Biochemist: This site on a helix-turn-helix transcriptional regulator from Vibrionaceae mixes charged side chains with exposed hydrophobic ones, across helices and loops. How does an antibody Fv cover the greasy parts without paying too much to strip water from the charges?

The target sequence is: MMNTVGKKIEKLRNNAKLTKEALAKKIRVSPGAISKWELEISKPKAESAQKLAEYFKVTLSSLMTDGSNLKTQPQMVSIPYFKYISAAAGSG

The starting Fv is: VH: QVQLVQSGAEVKKPGASVKVSCKAFGYTFTSHIIHWVRQAPGQGLEWVGWIIPKFGITKYAQKFQGRVTMTRDTSISTAYMELSRLRSDDTAVYYCARQMDSGDDYYDDVWGQGTMVTVSS VL: DIQMTQSPSSVSASVGDRVTIACRASQDILNSLNWYQQRPGKAPQLLIYAADSLQSGVPSRFSGSGSGTDFTLTINSLQPEDFATYYCQQMYNDPVTFGGGTKLEIK

This is the structural model for those sequences.
């Protein structure tokens, strides 16, 4: 019982209460592509996987790694007054 | 070489059923969707449905829902389409086609030779 | 369902001519548009996928363009073997649908 890419996409879409057509429009892919991903016939290509991760606010690696749990993207807050370089960019 | 070879022509009476086979050669049968498309004499192409051979999952065009059944036997790399309660307007050439994927782009790159099904009294 | 409208329904042209065939989708289908050639008595054969990508083995005189709702197949320098019927197909969403076809007759 593995938490596949397809199962994660279906779960994210259902939790957002989106039809395949609605999600397809939001991320500019075909509903046919979403269907094939959720049925585990294919995996999203890199561009489409990035669109999913950004739309659902999950890390790309947690979305695309079979067996992993979804991880929320780090919240990135612009705090310009004395914060520094590095910590916000590398969470995955 | 990738090839789809279909069963021979069929002549049927109205009310009967027909089962067309489509045997795959030269590729991994379970890795690609198979579409069924028909063409009545002198007419255009009409999608009947698809099957995912790995799982046996199907989708049918609404007008065929309840009359068509698509199955497969993965041990012999063969897809089947059965159409029941035939009527004269089911007379057509029936094609199987392999879906190819390139990224998220989908297309039917290999077609069977077609199976003529004639429904006449 | 997505309706695909081809025009013209038939065209007659001479060897060497340039021919264009139009296909219009009833809604935005991105680039999910394929073109097929069907010679009399034969199965369809893929020419172009993803609107503008030429299938392996297809002569370079065939090209495709367009996105969204409006698509074009172009045949440059028409040859006698190009006598056939041409179909567009969308695979954006189920049900898969085809244009009505364009019969190309060579004078």
């Amino acid at each position: 019982m593995m938490n596949t890419v397809g199962k994660k996409i279906e779960k994210l879409r259902n939790n957002a209460k989106l039809t395949k057509e609605a999600l397809a429009k939001k991320i500019r892919v075909s509903p046919g592509a979403i269907s094939k991903w959720e049925l585990e016939i294919s995996k999203p290509k890199a561009e489409s996987a990035q669109k999913l991760a950004e739309y659902f606010k999950v890390t790309l690696s947690s979305l695309m790694t079979d067996g992993s749990n979804l991880k929320t993207q780090p919240q990135m807050v612009s705090i310009p007054y004395f914060k520094y370089i590095s910590a916000a960019a590398g969470s995955g | 070489q990738v090839q789809l070879v279909q069963s021979g022509a069929e002549v049927k009476k109205p009310g009967a059923s027909v089962k067309v086979s489509c045997k795959a050669f030269g590729y991994t049968f379970t890795s690609h969707i198979i579409h069924w498309v028909r063409q009545a004499p002198g007419q255009g192409l009409e999608w009947v449905g698809w099957i995912i051979p790995k799982f046996g999952i199907t989708k049918y065009a609404q007008k065929f829902q309840g009359r068509v059944t698509m199955t497969r036997d993965t041990s012999i790399s063969t897809a089947y389409m059965e159409l029941s309660r035939l009527r004269s307007d089911d007379t057509a050439v029936y094609y199987c086609a392999r879906q190819m994927d390139s990224g998220d782009d989908y297309y039917d790159d290999v077609w069977g030779q077609g199976t003529m099904v004639t429904v006449s009294s | 369902d997505i309706q695909m409208t081809q025009s013209p329904s038939s065209v007659s042209a001479s060897v060497g001519d340039r021919v264009t065939i139009a296909c219009r989708a009833s809604q935005d289908i991105l680039n999910s548009l394929n073109w097929y050639q069907q010679r009399p008595g034969k199965a369809p054969q893929l020419l172009i996928y993803a609107a503008d990508s030429l299938q392996s083995g297809v002569p370079s005189r065939f090209s495709g363009s367009g996105s969204g709702t409006d698509f074009t197949l172009t045949i440059n320098s028409l040859q006698p073997e190009d006598f056939a019927t041409y179909y567009c197909q969308q695979m954006y969403n189920d049900p898969v649908t085809f244009g009505g076809g364009t019969k190309l007759e060579i004078k």

Structural biologist: The structures, and whether each mutation helps or hurts binding, are computed predictions that no measurement has confirmed. HC and LC mark the antibody's heavy and light chains, and numbering is sequential along each chain. Each mutant is compared with the parent sequence, meaning the best design up to that point.

Biochemist: What happens with LC D28→G + LC Y92→F?

Structural biologist: The calculation strongly disfavors it. In the parent sequence, LC D28 forms a salt bridge with target R28, and LC Y92 rests against target S30 and P31. Glycine removes the charge and phenylalanine the hydroxyl. The mutant cannot be placed reliably on the target, and either loss could be responsible.

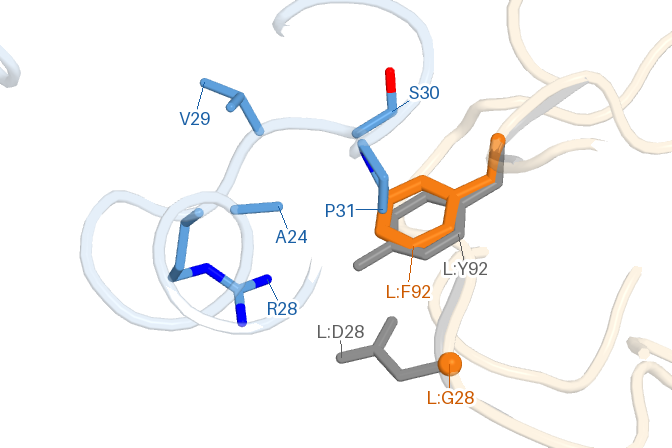
LC D28→G + LC Y92→F overlaid on the parent pose near target R28, S30 and P31, with old side chains gray, new ones orange and target residues blue. Dashes in these pictures mark polar contacts in a single prediction; only those that persist from model to model count as bonds in the text.

Biochemist: And LC L30→W + LC N93→D?

Structural biologist: This pair is also heavily disfavored. LC L30 lies against target R28 and V29, while LC N93 hydrogen-bonds to target E21 and touches P31. No dependable pose emerges, so I can only infer that tryptophan is too bulky or that aspartate repels the target glutamate.

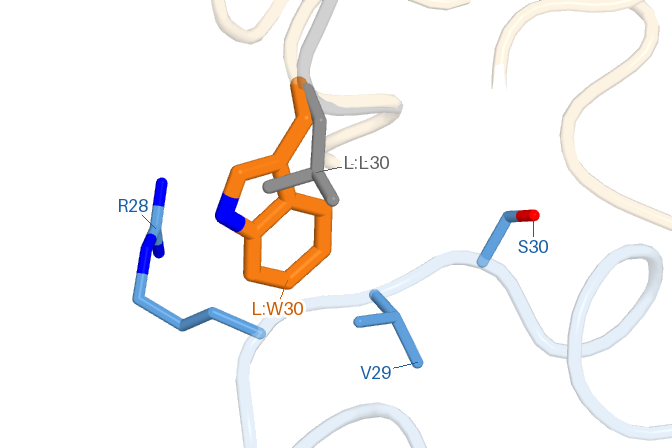
LC L30→W overlaid on the parent pose beside target R28, V29 and S30.

Biochemist: What about two isoleucines, HC Y106→I + LC Y92→I?

Structural biologist: They are disfavored by a wide margin. HC Y106, in CDR-H3, covers target A33 and K36, next to the stretch that LC Y92 covers. A short, branched side chain probably cannot replace a broad ring, but the mutant's binding mode is uncertain and the two effects cannot be separated.

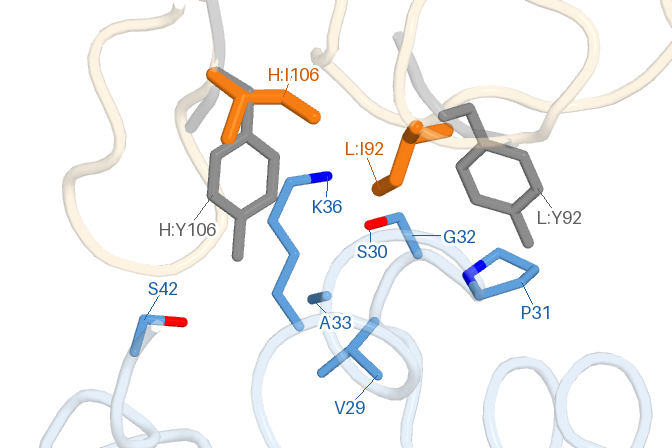
HC Y106→I + LC Y92→I overlaid on the parent pose near target S30, P31, A33 and K36.

Biochemist: How does HC Q99→W + LC L30→R fare?

Structural biologist: It is strongly disfavored by the calculation. HC Q99 only grazes target K36, and tryptophan may crowd that space. Arginine at LC 30 would put a positive charge beside target R28, where leucine offers a nonpolar surface. Both are inferences, since the mutant has no trustworthy pose.

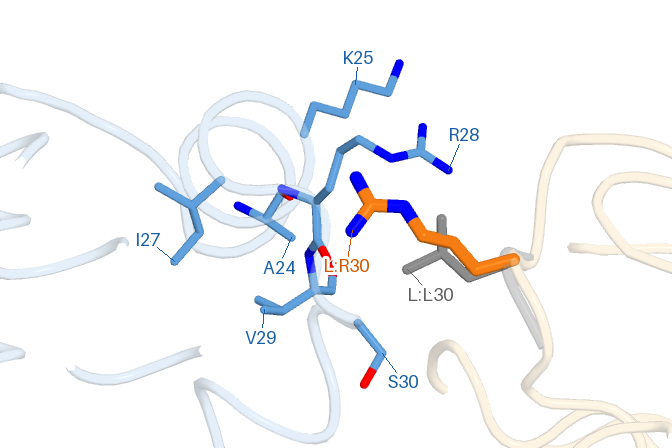
LC L30→R overlaid on the parent pose near target K25, R28 and V29.

Biochemist: What does HC I52→F do?

Structural biologist: The calculation strongly favors it, and it becomes the parent sequence. Both side chains at this CDR-H2 position contact target I41. With phenylalanine, HC W50 also meets target I41, and HC I57 reaches target L39. The larger ring seems to complete a hydrophobic cluster that seats the whole loop against the target.

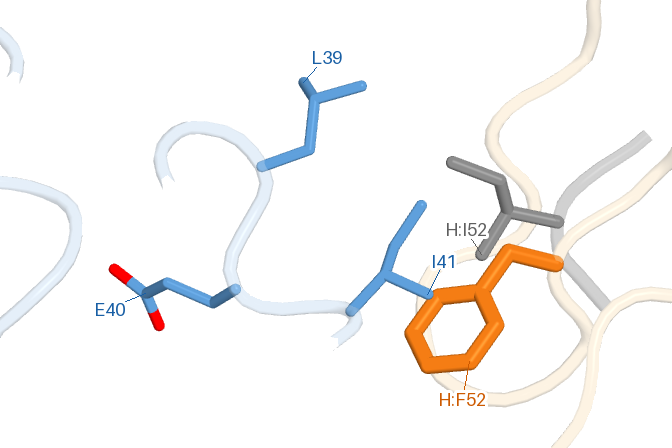
HC I52→F beside target L39, E40 and I41.

Biochemist: And HC Y106→G + LC N93→I?

Structural biologist: That mutant is disfavored. In this parent sequence, HC Y106 covers target A33 and K36 and hydrogen-bonds to S42, whereas glycine hardly reaches K36. LC I93 keeps the contact with target P31 and adds one with E21. Elsewhere, HC D101 gains a salt bridge to target K36 and HC F52 touches target L39, but HC W50 and HC I57 lose their hydrophobic contacts. The gains apparently fail to cover the losses.

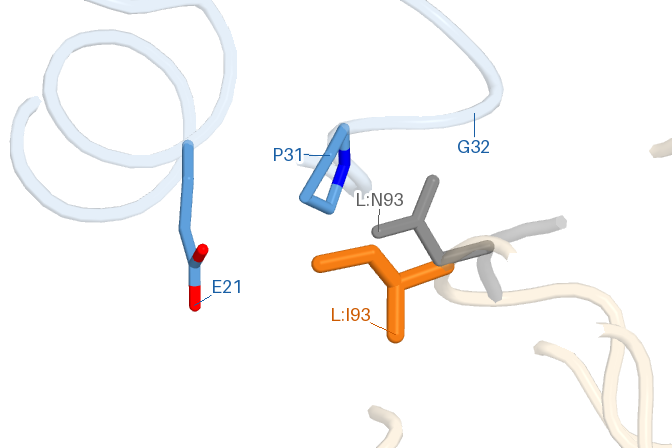
LC N93→I beside target E21, P31 and G32.

Biochemist: What comes of HC W50→I?

Structural biologist: It is sharply disfavored. The tryptophan presses against target I41, while isoleucine makes no lasting contact with the target, and HC I57 also loses target L39. The indole's reach probably helps hold this cluster together, so hydrophobicity alone is not enough.

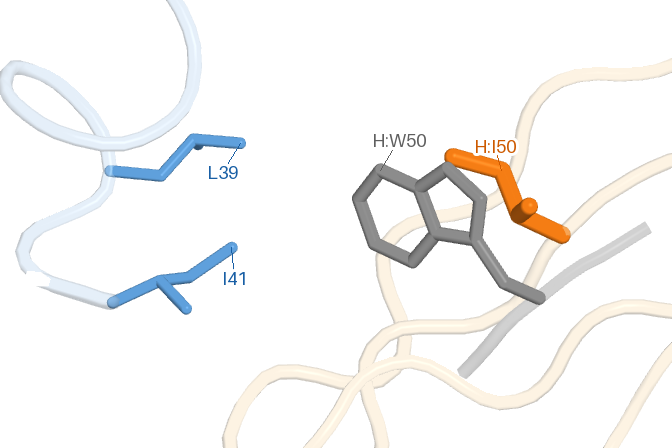
HC W50→I with target L39 and I41.

Biochemist: How about HC Q99→E?

Structural biologist: This one is favored by the calculation and is carried forward. Where glutamine merely brushes target K36, glutamate forms a salt bridge with it. The two side chains are nearly the same size, so the likely benefit is a complementary charge that needs no extra room.

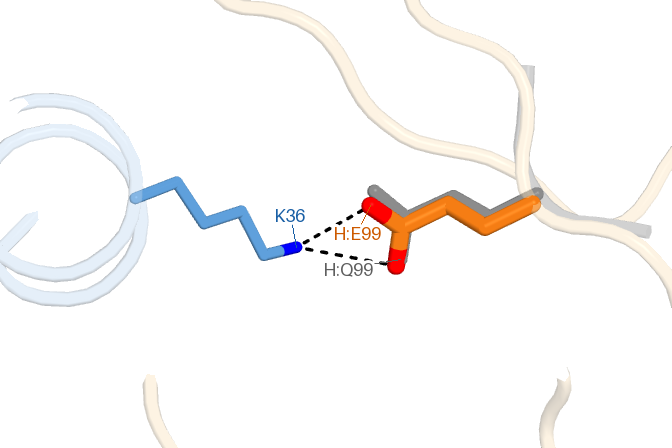
HC Q99→E with target K36.

Biochemist: What about HC F55→L + LC N93→M?

Structural biologist: The calculation is essentially indifferent, so the parent sequence stays. HC F55 skims target L39 and E40, and leucine skims only L39. Methionine at LC 93 keeps the contact with target P31 but gives up the hydrogen bond to E21. That bond comes and goes among the models even with asparagine, which suggests it is worth little.

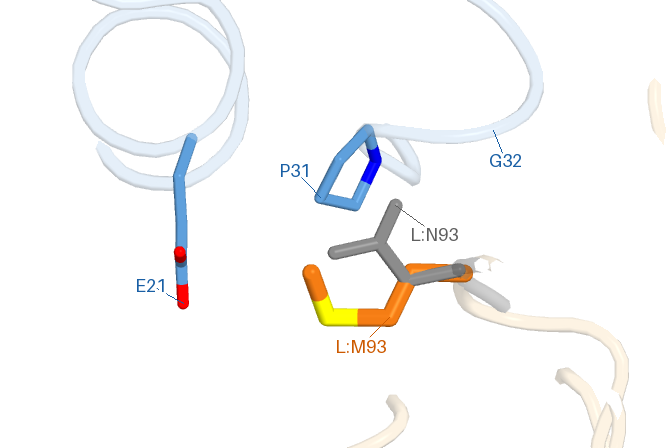
LC N93→M beside target E21, P31 and G32.

Biochemist: And LC Y92→L?

Structural biologist: It is heavily disfavored. Yet leucine still lies against target S30 and P31 and keeps the backbone-to-backbone hydrogen bond with target G32, so the contacts don't explain the result. Aromatic rings often stack well on proline, which may be what leucine lacks, though the hydroxyl could matter too.

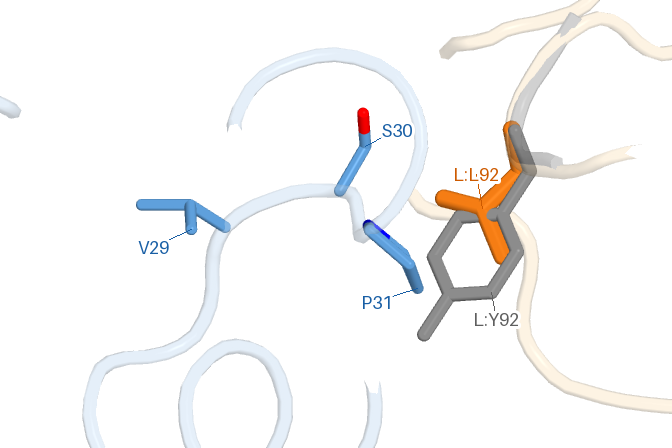
LC Y92→L beside target V29, S30 and P31.

Biochemist: What is the result for HC I33→Y + HC Y106→L?

Structural biologist: The calculation disfavors it strongly. HC I33, in CDR-H1, touches target I41, and tyrosine may overfill that space. Leucine at HC 106 lacks both the ring that covers target A33 and K36 and the hydroxyl available to S42. Without a reliable model of the complex, neither explanation can be singled out.

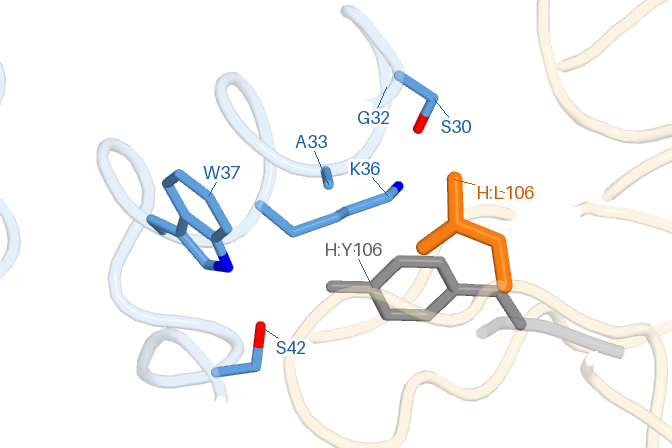
HC Y106→L overlaid on the parent pose near target A33, K36 and S42.

Biochemist: How does HC F52→M compare?

Structural biologist: Methionine is disfavored. It still contacts target I41, as isoleucine and phenylalanine do. Since both nonaromatic residues rank below phenylalanine, a flat, rigid ring probably fits this spot better than a branched or flexible chain.

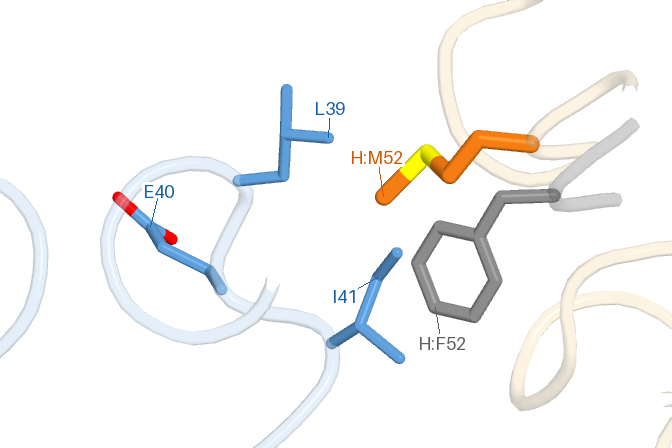
HC F52→M beside target L39, E40 and I41.

Biochemist: And HC I33→Q + HC D105→I?

Structural biologist: The calculation favors the pair, which gives the new parent sequence. Glutamine keeps the contact with target I41 and adds a hydrogen bond to target K36, plausibly suiting a position between a hydrophobe and a charge. Neither residue at HC 105 holds a steady contact with the target. Meanwhile HC D101 gains a salt bridge to target K45, and HC Y106 loses its hydrogen bond to target S42. Neither mutation can take the credit alone.

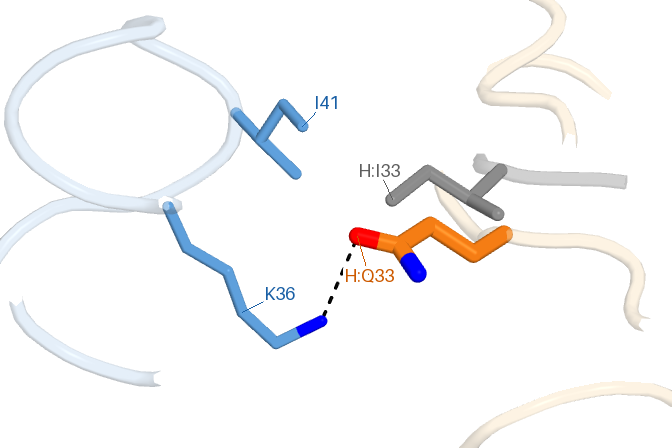
HC I33→Q with target K36 and I41.

Biochemist: What does HC D101→T do?

Structural biologist: It is neither favored nor disfavored, and aspartate stays. Threonine loses the salt bridge to target K45 and finds no stable contact in its place. That ion pair may barely repay the cost of removing water from its charges.

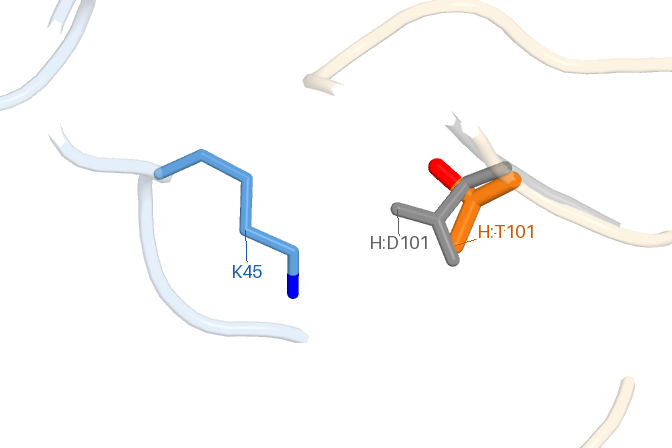
HC D101→T with target K45.

Biochemist: And HC Q33→I + LC S32→N?

Structural biologist: It comes out about level, leaving the parent sequence in place. Isoleucine gives up the hydrogen bond but lies against both target K36 and I41. LC 32 only grazes target S30 either way, and HC D104 picks up a contact with target P44. So glutamine may not be essential. The earlier gain could owe something to HC I105, or LC N32 could be masking a loss here.

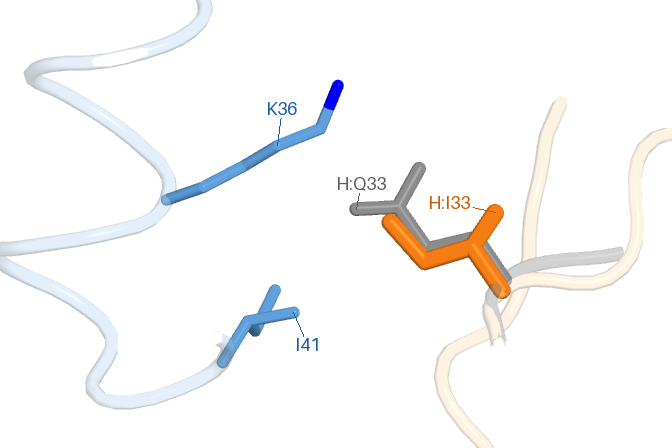
HC Q33→I with target K36 and I41.

Biochemist: Which design ranks best overall?

Structural biologist: The one carrying HC I33→Q + HC I52→F + HC Q99→E + HC D105→I, with the LC unchanged. The calculation strongly favors it over the start, and its interface is modelled with confidence.

Its sequence is: VH: QVQLVQSGAEVKKPGASVKVSCKAFGYTFTSHQIHWVRQAPGQGLEWVGWIFPKFGITKYAQKFQGRVTMTRDTSISTAYMELSRLRSDDTAVYYCAREMDSGDIYYDDVWGQGTMVTVSS VL: DIQMTQSPSSVSASVGDRVTIACRASQDILNSLNWYQQRPGKAPQLLIYAADSLQSGVPSRFSGSGSGTDFTLTINSLQPEDFATYYCQQMYNDPVTFGGGTKLEIK

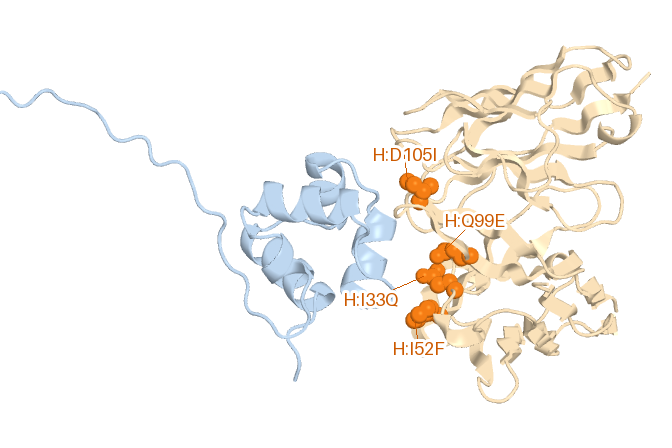
The final complex, with the target pale blue, the binder pale orange and the side chains that differ from the start as orange spheres.

Biochemist: So what does this target want from a binder?

Structural biologist: The predictions favor aromatic side chains around target I41, namely tryptophan at HC 50 and phenylalanine at HC 52, with HC I57 against target L39. They favor glutamate at HC 99 to pair with target K36, and tyrosine at LC 92 over target S30 and P31. Single mutations support the choices at HC 50, HC 52, HC 99 and LC 92.

The case for keeping HC Y106 over target A33 and K36, and LC D28 and LC L30 beside target R28, rests only on paired mutations. HC D104 hydrogen-bonds to target W37, S48 and the K45 backbone, but no mutant tests it. HC 33 appears to accept glutamine or isoleucine, and there is some latitude at HC 55, HC 101 and LC 93.

The predictions argue against swapping the central rings for aliphatic side chains, even when the contacts appear to survive. Less certainly, they disfavor bulky residues at HC 33, HC 99 and LC 30, and like charges facing target R28 or E21.